The starting design was a 65-residue helical minibinder that lay with its first two helices against a bacterial NERD domain-containing protein.

Target sequence: MNHLEQLVAEWYEFRGYFVRRNVAVGKRSNGGYDCELDVVAFCPTRHHLVHLEPSMDAHTWAVREKRYAKKFEAGRKHIPGLFGAIKLPDVIEQIAVLGFASNTNVKTLAGGRIQTSAELLADITSEIASRRIESAAVPEQYPLLRTIQFAYQHRKGAGW

Starting binder: NTTETYARRQEAAAKTPEEIREAIKILKLVILFLEASKKTQDPDKVNIEIGFVRESIARLEARLQ

The two are predicted to dock like this:
């Protein structure tokens, strides 16, 4: 599990989503699974279901397309079965979170939306920029978000 | 445990009786989600998570008394 996956999971849980990570799907008769979904997040109050695939890999767009097509197809096929009797949103938002996506106007990947690590960090920063550690600390169970809050608050003193 | 953390946050955020009822509804949906996940996850570990959620529901229900 890479730090980008952990950061995505912390961010969605912080925002009020129930998060499952490393979700094995497509159980085979011989005991294995067809696929592992990295992050599945559900917010009952927003009626919002999200499937996220974070990656730090630096592959070509053609290789990424094939890899993400497999993941996103497995998500569409199997995620409804994870919820049993719960009425799901009609749409599962699928997001490819890319750690390395050099300067591109490409906005979709295998039918999912691309979110760069810079865009993810901008969203996080916009939420925590006004939160001072001494009065509005990120909860301790979110160590990556707490580290970002600490770094942001002390950025000028640290020469950033 | 992330499931326990989620349940505790829903519990703590609920102040009014209406909010408490909504939190209970949300946590019951989480239990249904967890029960379904036993098809692919270790059922003993999932049962521990369900236990945490049930404890939060019980405390919320007590607050409605």
């Amino acid at each position: 599990m890479n730090h980008l996956e952990q950061l995505v999971a912390e961010w969605y849980e912080f925002r009020g989503y129930f998060v499952r990570r490393n979700v094995a799907v497509g159980k085979r008769s011989n005991g294995g699974y067809d696929c592992e979904l990295d992050v599945v997040a559900f917010c009952p109050t927003r009626h919002h279901l999200v499937h996220l695939e974070p990656s730090m890999d630096a592959h070509t767009w053609a290789v990424r397309e094939k890899r993400y097509a497999k993941k996103f197809e497995a998500g569409r096929k199997h995620i409804p079965g994870l919820f049993g009797a719960i009425k799901l949103p009609d749409v599962i938002e699928q997001i490819a979170v890319l750690g390395f996506a050099s300067n591109t106007n490409v906005k979709t990947l295998a039918g999912g939306r691309i979110q760069t690590s810079a865009e993810l960090l901008a969203d996080i920063t916009s939420e925590i920029a006004s939160r001072r550690i001494e009065s509005a600390a990120v909860p301790e169970q979110y160590p990556l978000l707490r580290t970002i809050q600490f770094a942001y608050q002390h950025r000028k003193g640290a020469g950033w | 445990n992330t499931t326990e953390t989620y349940a505790r946050r829903q519990e703590a955020a609920a102040k009014t009786p209406e909010e408490i009822r909504e939190a209970i509804k949300i946590l019951k949906l989480v239990i249904l989600f967890l029960e379904a996940s036993k098809k692919t996850q270790d059922p003993d570990k999932v049962n521990i998570e369900i236990g945490f959620v049930r404890e939060s529901i019980a405390r919320l229900e007590a607050r409605l008394q």

Binder helix 1 put Y6 on target Y17 and F18, while its R9 hydrogen-bonded to the target's F14 backbone and Y142. Binder helix 2 ran from target P44 and T45, over the strand carrying F18 and R20, to L82, F83 and I86. The structures and binding outcomes here were all computed, and nothing was measured. Every swap was made in the binder, starting from the best design so far, called the baseline.

## Trial 1: L29→V

L29, in helix 2, only grazed target P44 and I86. The predicted binding verdict on L29→V was neutral, so the baseline stayed. Valine packed against those same residues, and binder Y6 gained a hydrogen bond to the target's G16 backbone. Either small hydrophobic side chain apparently served here.

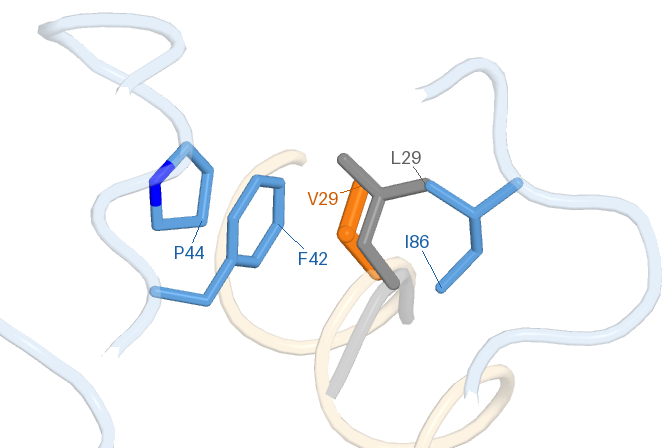
L29→V beside target F42, P44 and I86, with the old side chain gray, the new one orange and target residues blue. The close-ups each come from a single predicted structure, whose polar contacts are dashed; only those that persist from model to model count as bonds in the text.

## Trial 2: E49→I

E49, in helix 3, made marginal contact with target R20. Once E49→I was in the sequence, predicted affinity was lower, and the swap was dropped. The variant could not be placed reliably. Losing a negative charge near the arginine may have cost more than the faint contact suggested.

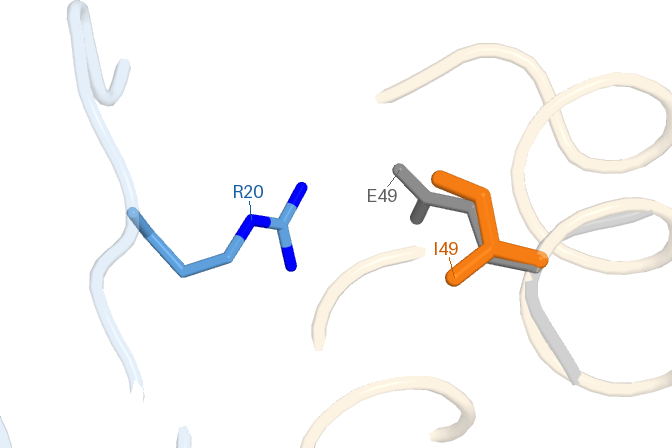
E49→I near target R20, with the variant laid onto the earlier design's pose.

## Trial 3: E22→K

E22, in helix 2, just brushed target T45. The modelled interface after E22→K was plausibly as stable as before, and the baseline held. The pose was uncertain, so this was only weak evidence that charge mattered little at this edge.

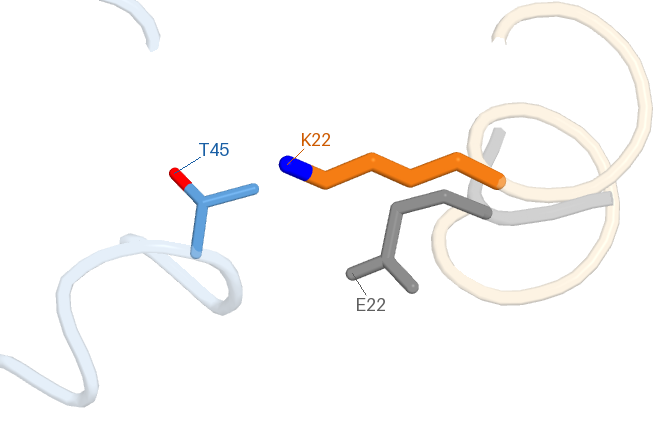
E22→K next to target T45.

## Trial 4: I26→V

I26, in helix 2, rested on the target loop at P44 and T45. Trimming it with I26→V had no net effect on predicted binding, and isoleucine stayed. Valine hardly reached the loop, but binder Y6 picked up packing on target E13 and a hydrogen bond to the G16 backbone, which may have compensated.

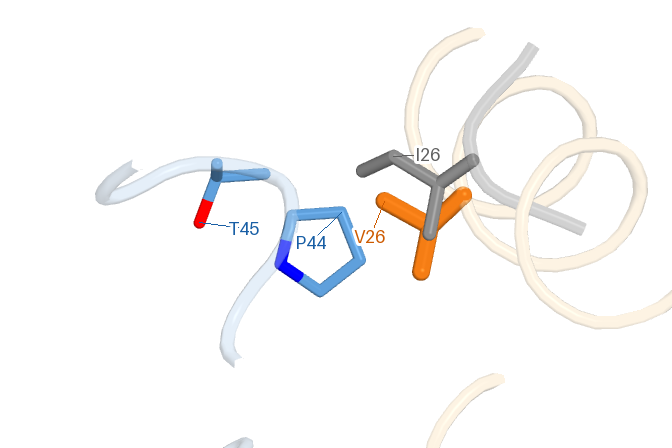
I26→V facing target P44 and T45.

## Trial 5: L32→W

L32, in helix 2, packed against target I86. For L32→W, the computed verdict was unfavorable, so it was set aside. No dependable pose emerged. Tryptophan's broad, rigid ring may have been hard to fit beside that target loop.

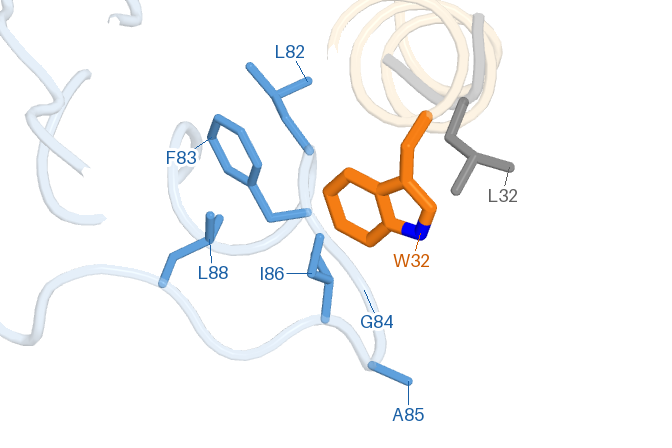
L32→W alongside target L82 through I86, and L88.

## Trial 6: I26→Y

I26→Y placed a polar aromatic where isoleucine had met target P44 and T45. Expected affinity was lower, and the baseline was kept. With the binder's placement unresolved, I could only guess that the hydroxyl-tipped ring was awkward to accommodate.

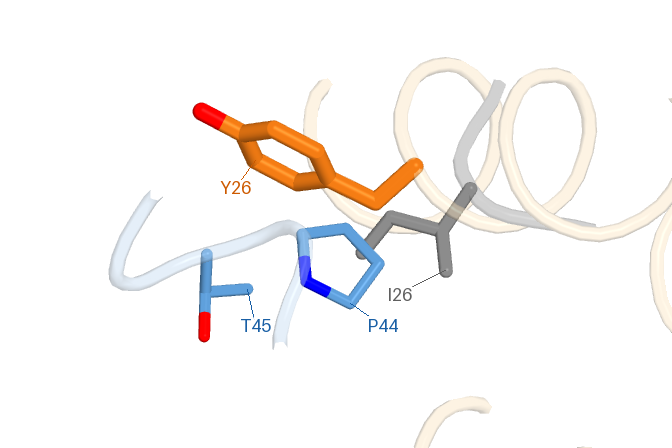
I26→Y at target P44 and T45.

## Trial 7: T40→S

T40, in helix 2, sat against target A24. After T40→S, the predicted interface was about as stable as before, and the swap was not retained. Serine still met A24, and it added packing and a backbone hydrogen bond with target Y33. Binder T3 and Q41 also hydrogen-bonded to target R20. These additions evidently brought little overall, and threonine's methyl seemed dispensable.

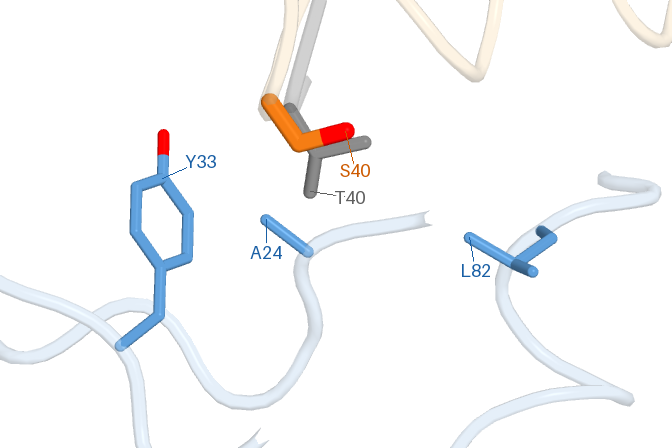
T40→S among target A24, Y33 and L82.

## Trial 8: R9→Q

R9, in helix 1, packed on target F14 and hydrogen-bonded to its backbone and to Y142. R9→Q made no net difference to computed binding, so arginine stayed. Glutamine is also fairly long and can donate hydrogen bonds, but the pose was too doubtful to say whether it took over that role.

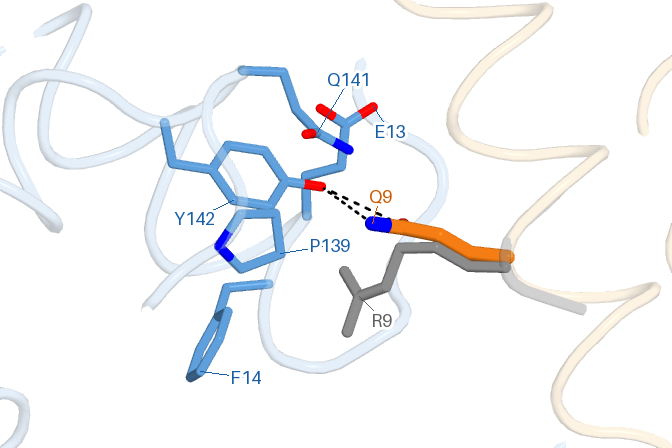
R9→Q near target E13, F14, P139, Q141 and Y142.

## Trial 9: Y6→D

Y6, in helix 1, lay on target Y17 and F18. The prediction for Y6→D was unfavorable, and the swap was discarded. There was no trustworthy pose to inspect. A short, charged aspartate was probably a poor substitute for a ring covering aromatic surface.

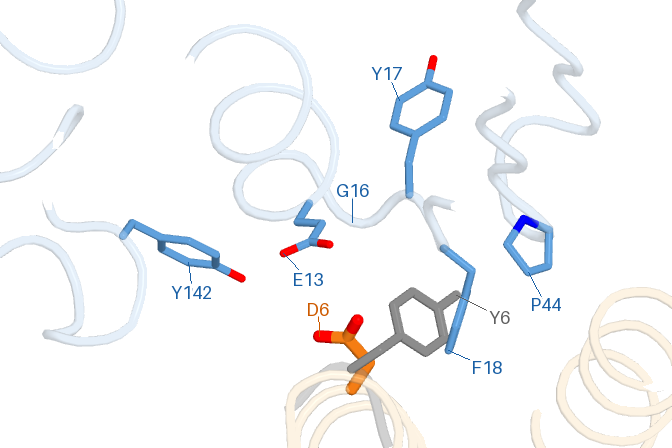
Y6→D by target E13, G16, Y17 and F18.

## Trial 10: L34→Y

L34, in helix 2, leaned on target F18. With L34→Y in place, predicted affinity fell, so leucine remained. The model gave no clear placement. The spot may have suited leucine's compact hydrophobic shape better than a longer, stiffer ring.

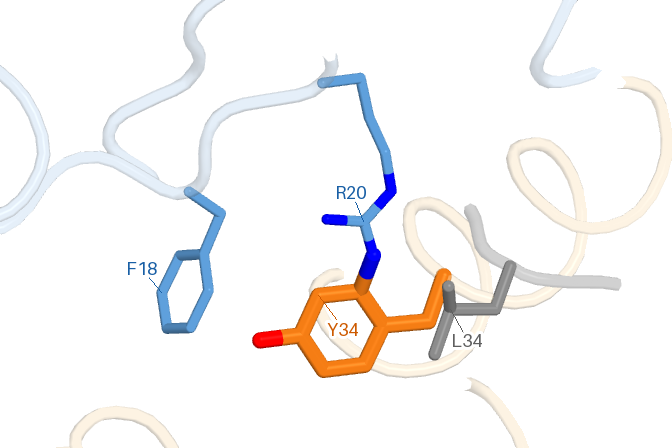
L34→Y beside target F18 and R20.

## Trial 11: T40→W

T40→W put a large aromatic in place of the threonine touching target A24. The modelled interface was plausibly far more stable, and this became the baseline.

Tryptophan packed on target V23, A24, L82 and F83 and hydrogen-bonded to the N22 backbone. Elsewhere, binder F33 gained packing on target I86 while losing it on R20, and binder A36 left target L82. Binder Y6 hydrogen-bonded to the target's G16 backbone, and the backbone of binder K39 bonded to target Y33. Since serine had been neutral here, the likely advantage was a ring big enough to cover hydrophobic surface that small residues left open.

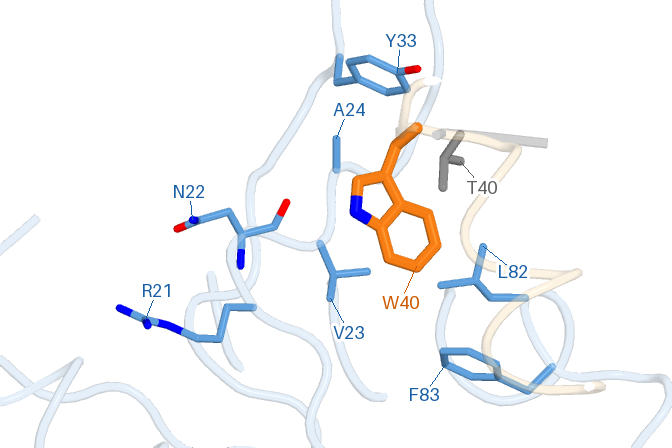
T40→W among target N22, V23, A24, L82 and F83.

## Trial 12: V30→Y

V30, in helix 2, packed on target F18. What followed from V30→Y was a predicted enhancement of binding, and it joined W40 in the baseline.

Tyrosine kept the same partner. Binder I26 and L29 now reached target F18 too, and binder F33 gained target V19 while losing F42. In helix 1, T3 lost target F18 and Y6 lost target Y17. The gain probably came from ring-against-ring packing and a closer seating of helix 2 around F18.

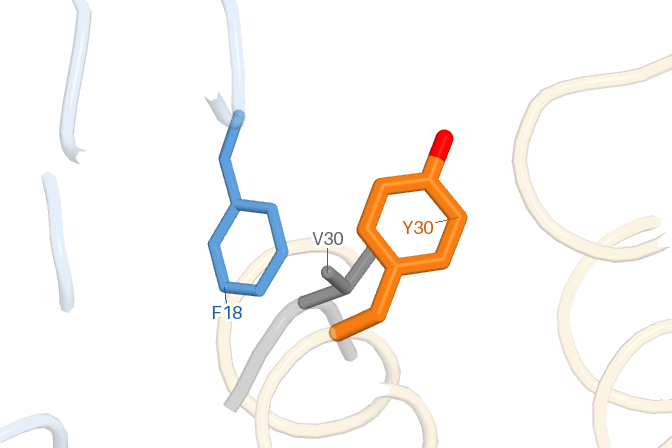
V30→Y against target F18.

## Trial 13: K45→A

K45, in helix 3, had no persistent contact with the target. The computed verdict on K45→A was neutral, leaving the baseline as it was. Alanine made no lasting contact either, as fitted a position outside the interface.

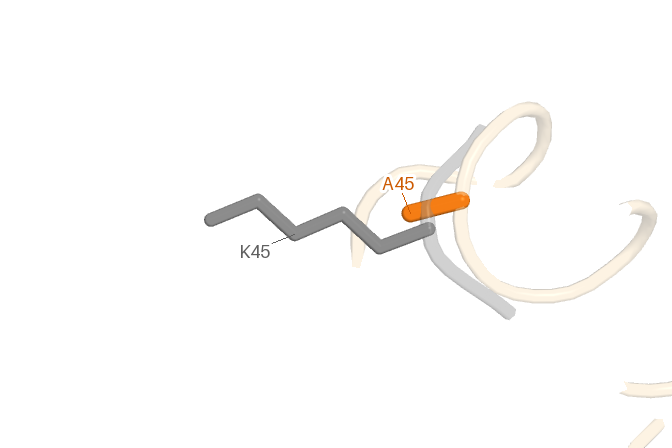
K45→A, with no target residue close enough to draw.

## Trial 14: I26→V

I26→V was tried on the updated baseline, where I26 touched target F18 as well as P44 and T45. Predicted affinity was essentially unchanged, and the swap was not adopted. Valine kept F18 and P44 but let go of T45, suggesting that reaching T45 was worth little.

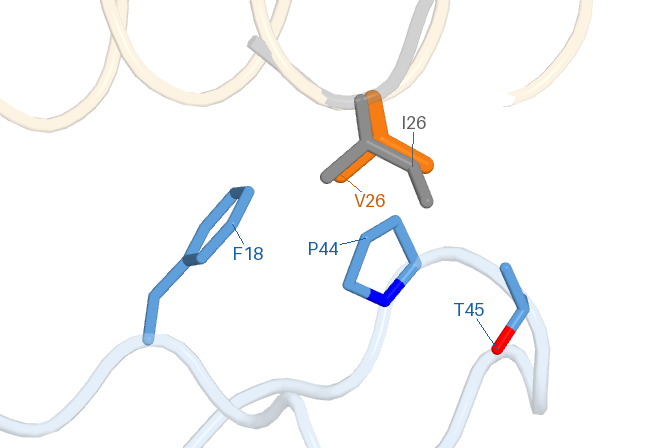
I26→V facing target F18, P44 and T45.

## Trial 15: I26→F

I26→F offered a nonpolar ring to isoleucine's target partners, F18, P44 and T45. The modelled interface was plausibly as stable as before, so I26 stayed.

Phenylalanine kept those partners, and binder L29, F33 and S37 gained packing on target P44, I86 and R20, respectively. However, binder R9 lost its hold on target F14, and binder F33 lost its backbone hydrogen bond to target R20. Gains and losses may have cancelled. Bulk alone thus seemed unlikely to explain the tyrosine result, though the baselines differed.

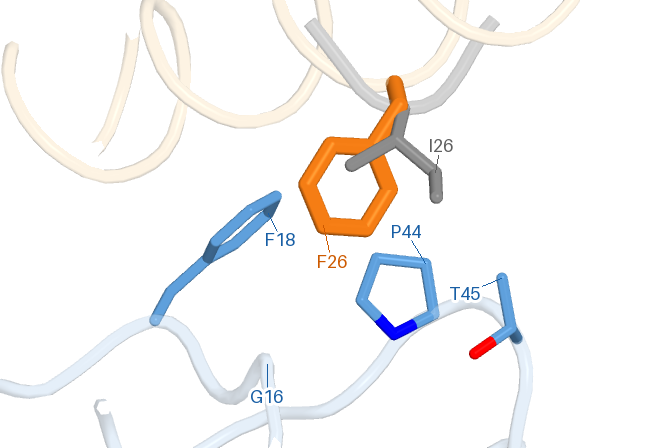
I26→F near target G16, F18, P44 and T45.

## Trial 16: R9→G

On this baseline, R9 hydrogen-bonded to the target's F14 backbone and packed on F14, P139 and Y142. R9→G was predicted to impair binding and was dropped. Glycine held no stable contact, and binder W40 slipped off target V23. Given glutamine's tentative tie earlier, the cause was more likely the missing side chain, or glycine loosening the helix, than the missing charge.

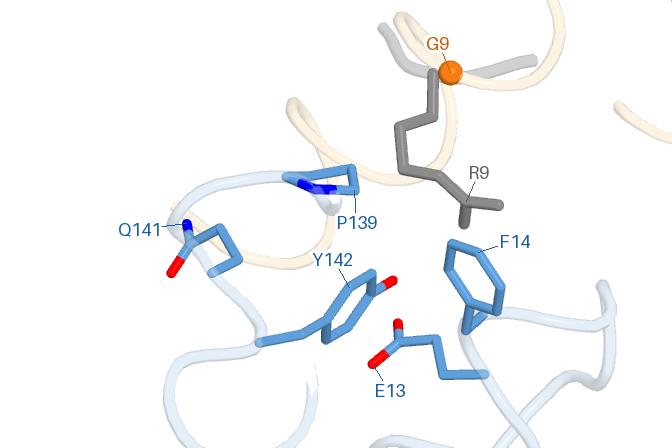
R9→G near target E13, F14, P139, Q141 and Y142.

## Trial 17: F33→A

Binder F33, in helix 2, packed on target F18, V19, R20 and F83, with a backbone hydrogen bond to R20. The predicted verdict on F33→A was strongly unfavorable, and phenylalanine was kept. The binder adopted a different pose, with alanine against target F18 and P44. The ring had probably anchored the arrangement by bridging the target's strand and F83, a span beyond a methyl group's reach.

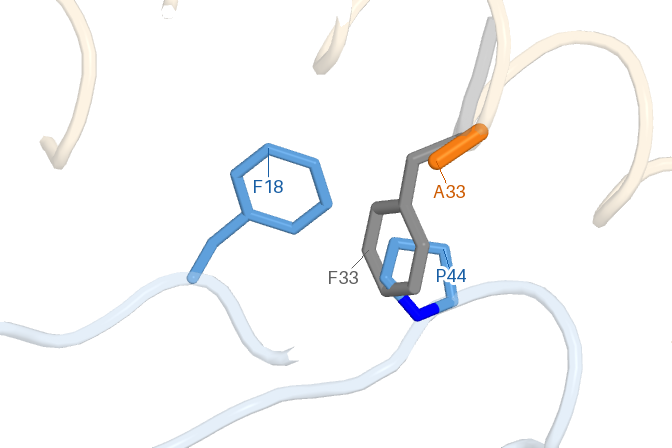
F33→A with target F18 and P44, the old binder laid onto the new pose.

## Trial 18: L32→K

L32 now packed on target A85 and I86. Once L32→K was in the sequence, predicted affinity was higher, and the swap entered the baseline.

Lysine still packed on I86. Far from the swap, binder T2 gained a hydrogen bond to target E13 and packing on Q141 and Y142. Binder S37 lost its hydrogen bond to target R20, and binder W40 lost target V23. Unlike tryptophan, flexible lysine could perhaps lay its carbon chain on I86 and leave its charge in water, but the local contacts did not clearly explain the gain.

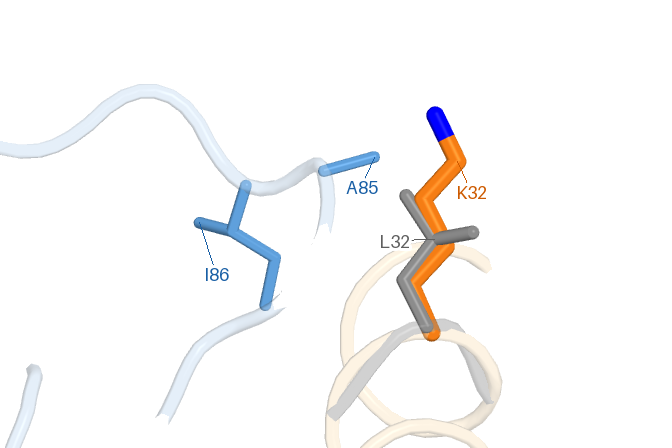
L32→K beside target A85 and I86.

## The resulting design

The best design carried T40→W, V30→Y and L32→K. It was predicted to bind far better than the start, with a confidently modelled interface.

Final binder: NTTETYARRQEAAAKTPEEIREAIKILKLYIKFLEASKKWQDPDKVNIEIGFVRESIARLEARLQ

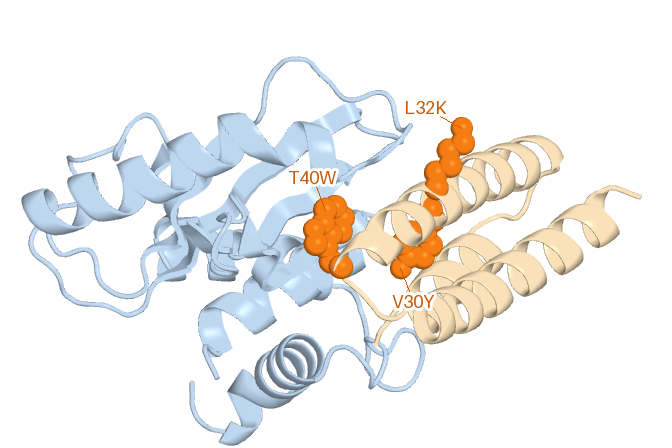
The whole final complex, with the target pale blue, the binder pale orange and the side chains that differ from the start as orange spheres.

The predictions favored hydrophobic, largely aromatic coverage of the target's F18 strand and its L82/F83 patch. On binder helix 2, that meant F33 bridging the two, Y30 against target F18, and a large ring at position 40. W40 gave the large gain, although of its target partners only L82 remained clear in the final model. Position 32 favored flexible lysine beside target I86. Position 26 accepted valine, isoleucine or phenylalanine, and position 29 leucine or valine.

On binder helix 1, the models favored keeping Y6 against target G16 and F18, and a substantial side chain at position 9 toward target F14. R9 served there, though it ended up near the like charge of target R131. Binder T2 and T5 completed that end against target E13, Q141 and Y142.

Above all, the predictions argued against shrinking binder F33. They also disfavored aspartate at binder position 6, glycine at 9 and isoleucine at 49. Aromatics were no general solution: tyrosine at 26 or 34 and tryptophan at 32 all lowered predicted binding.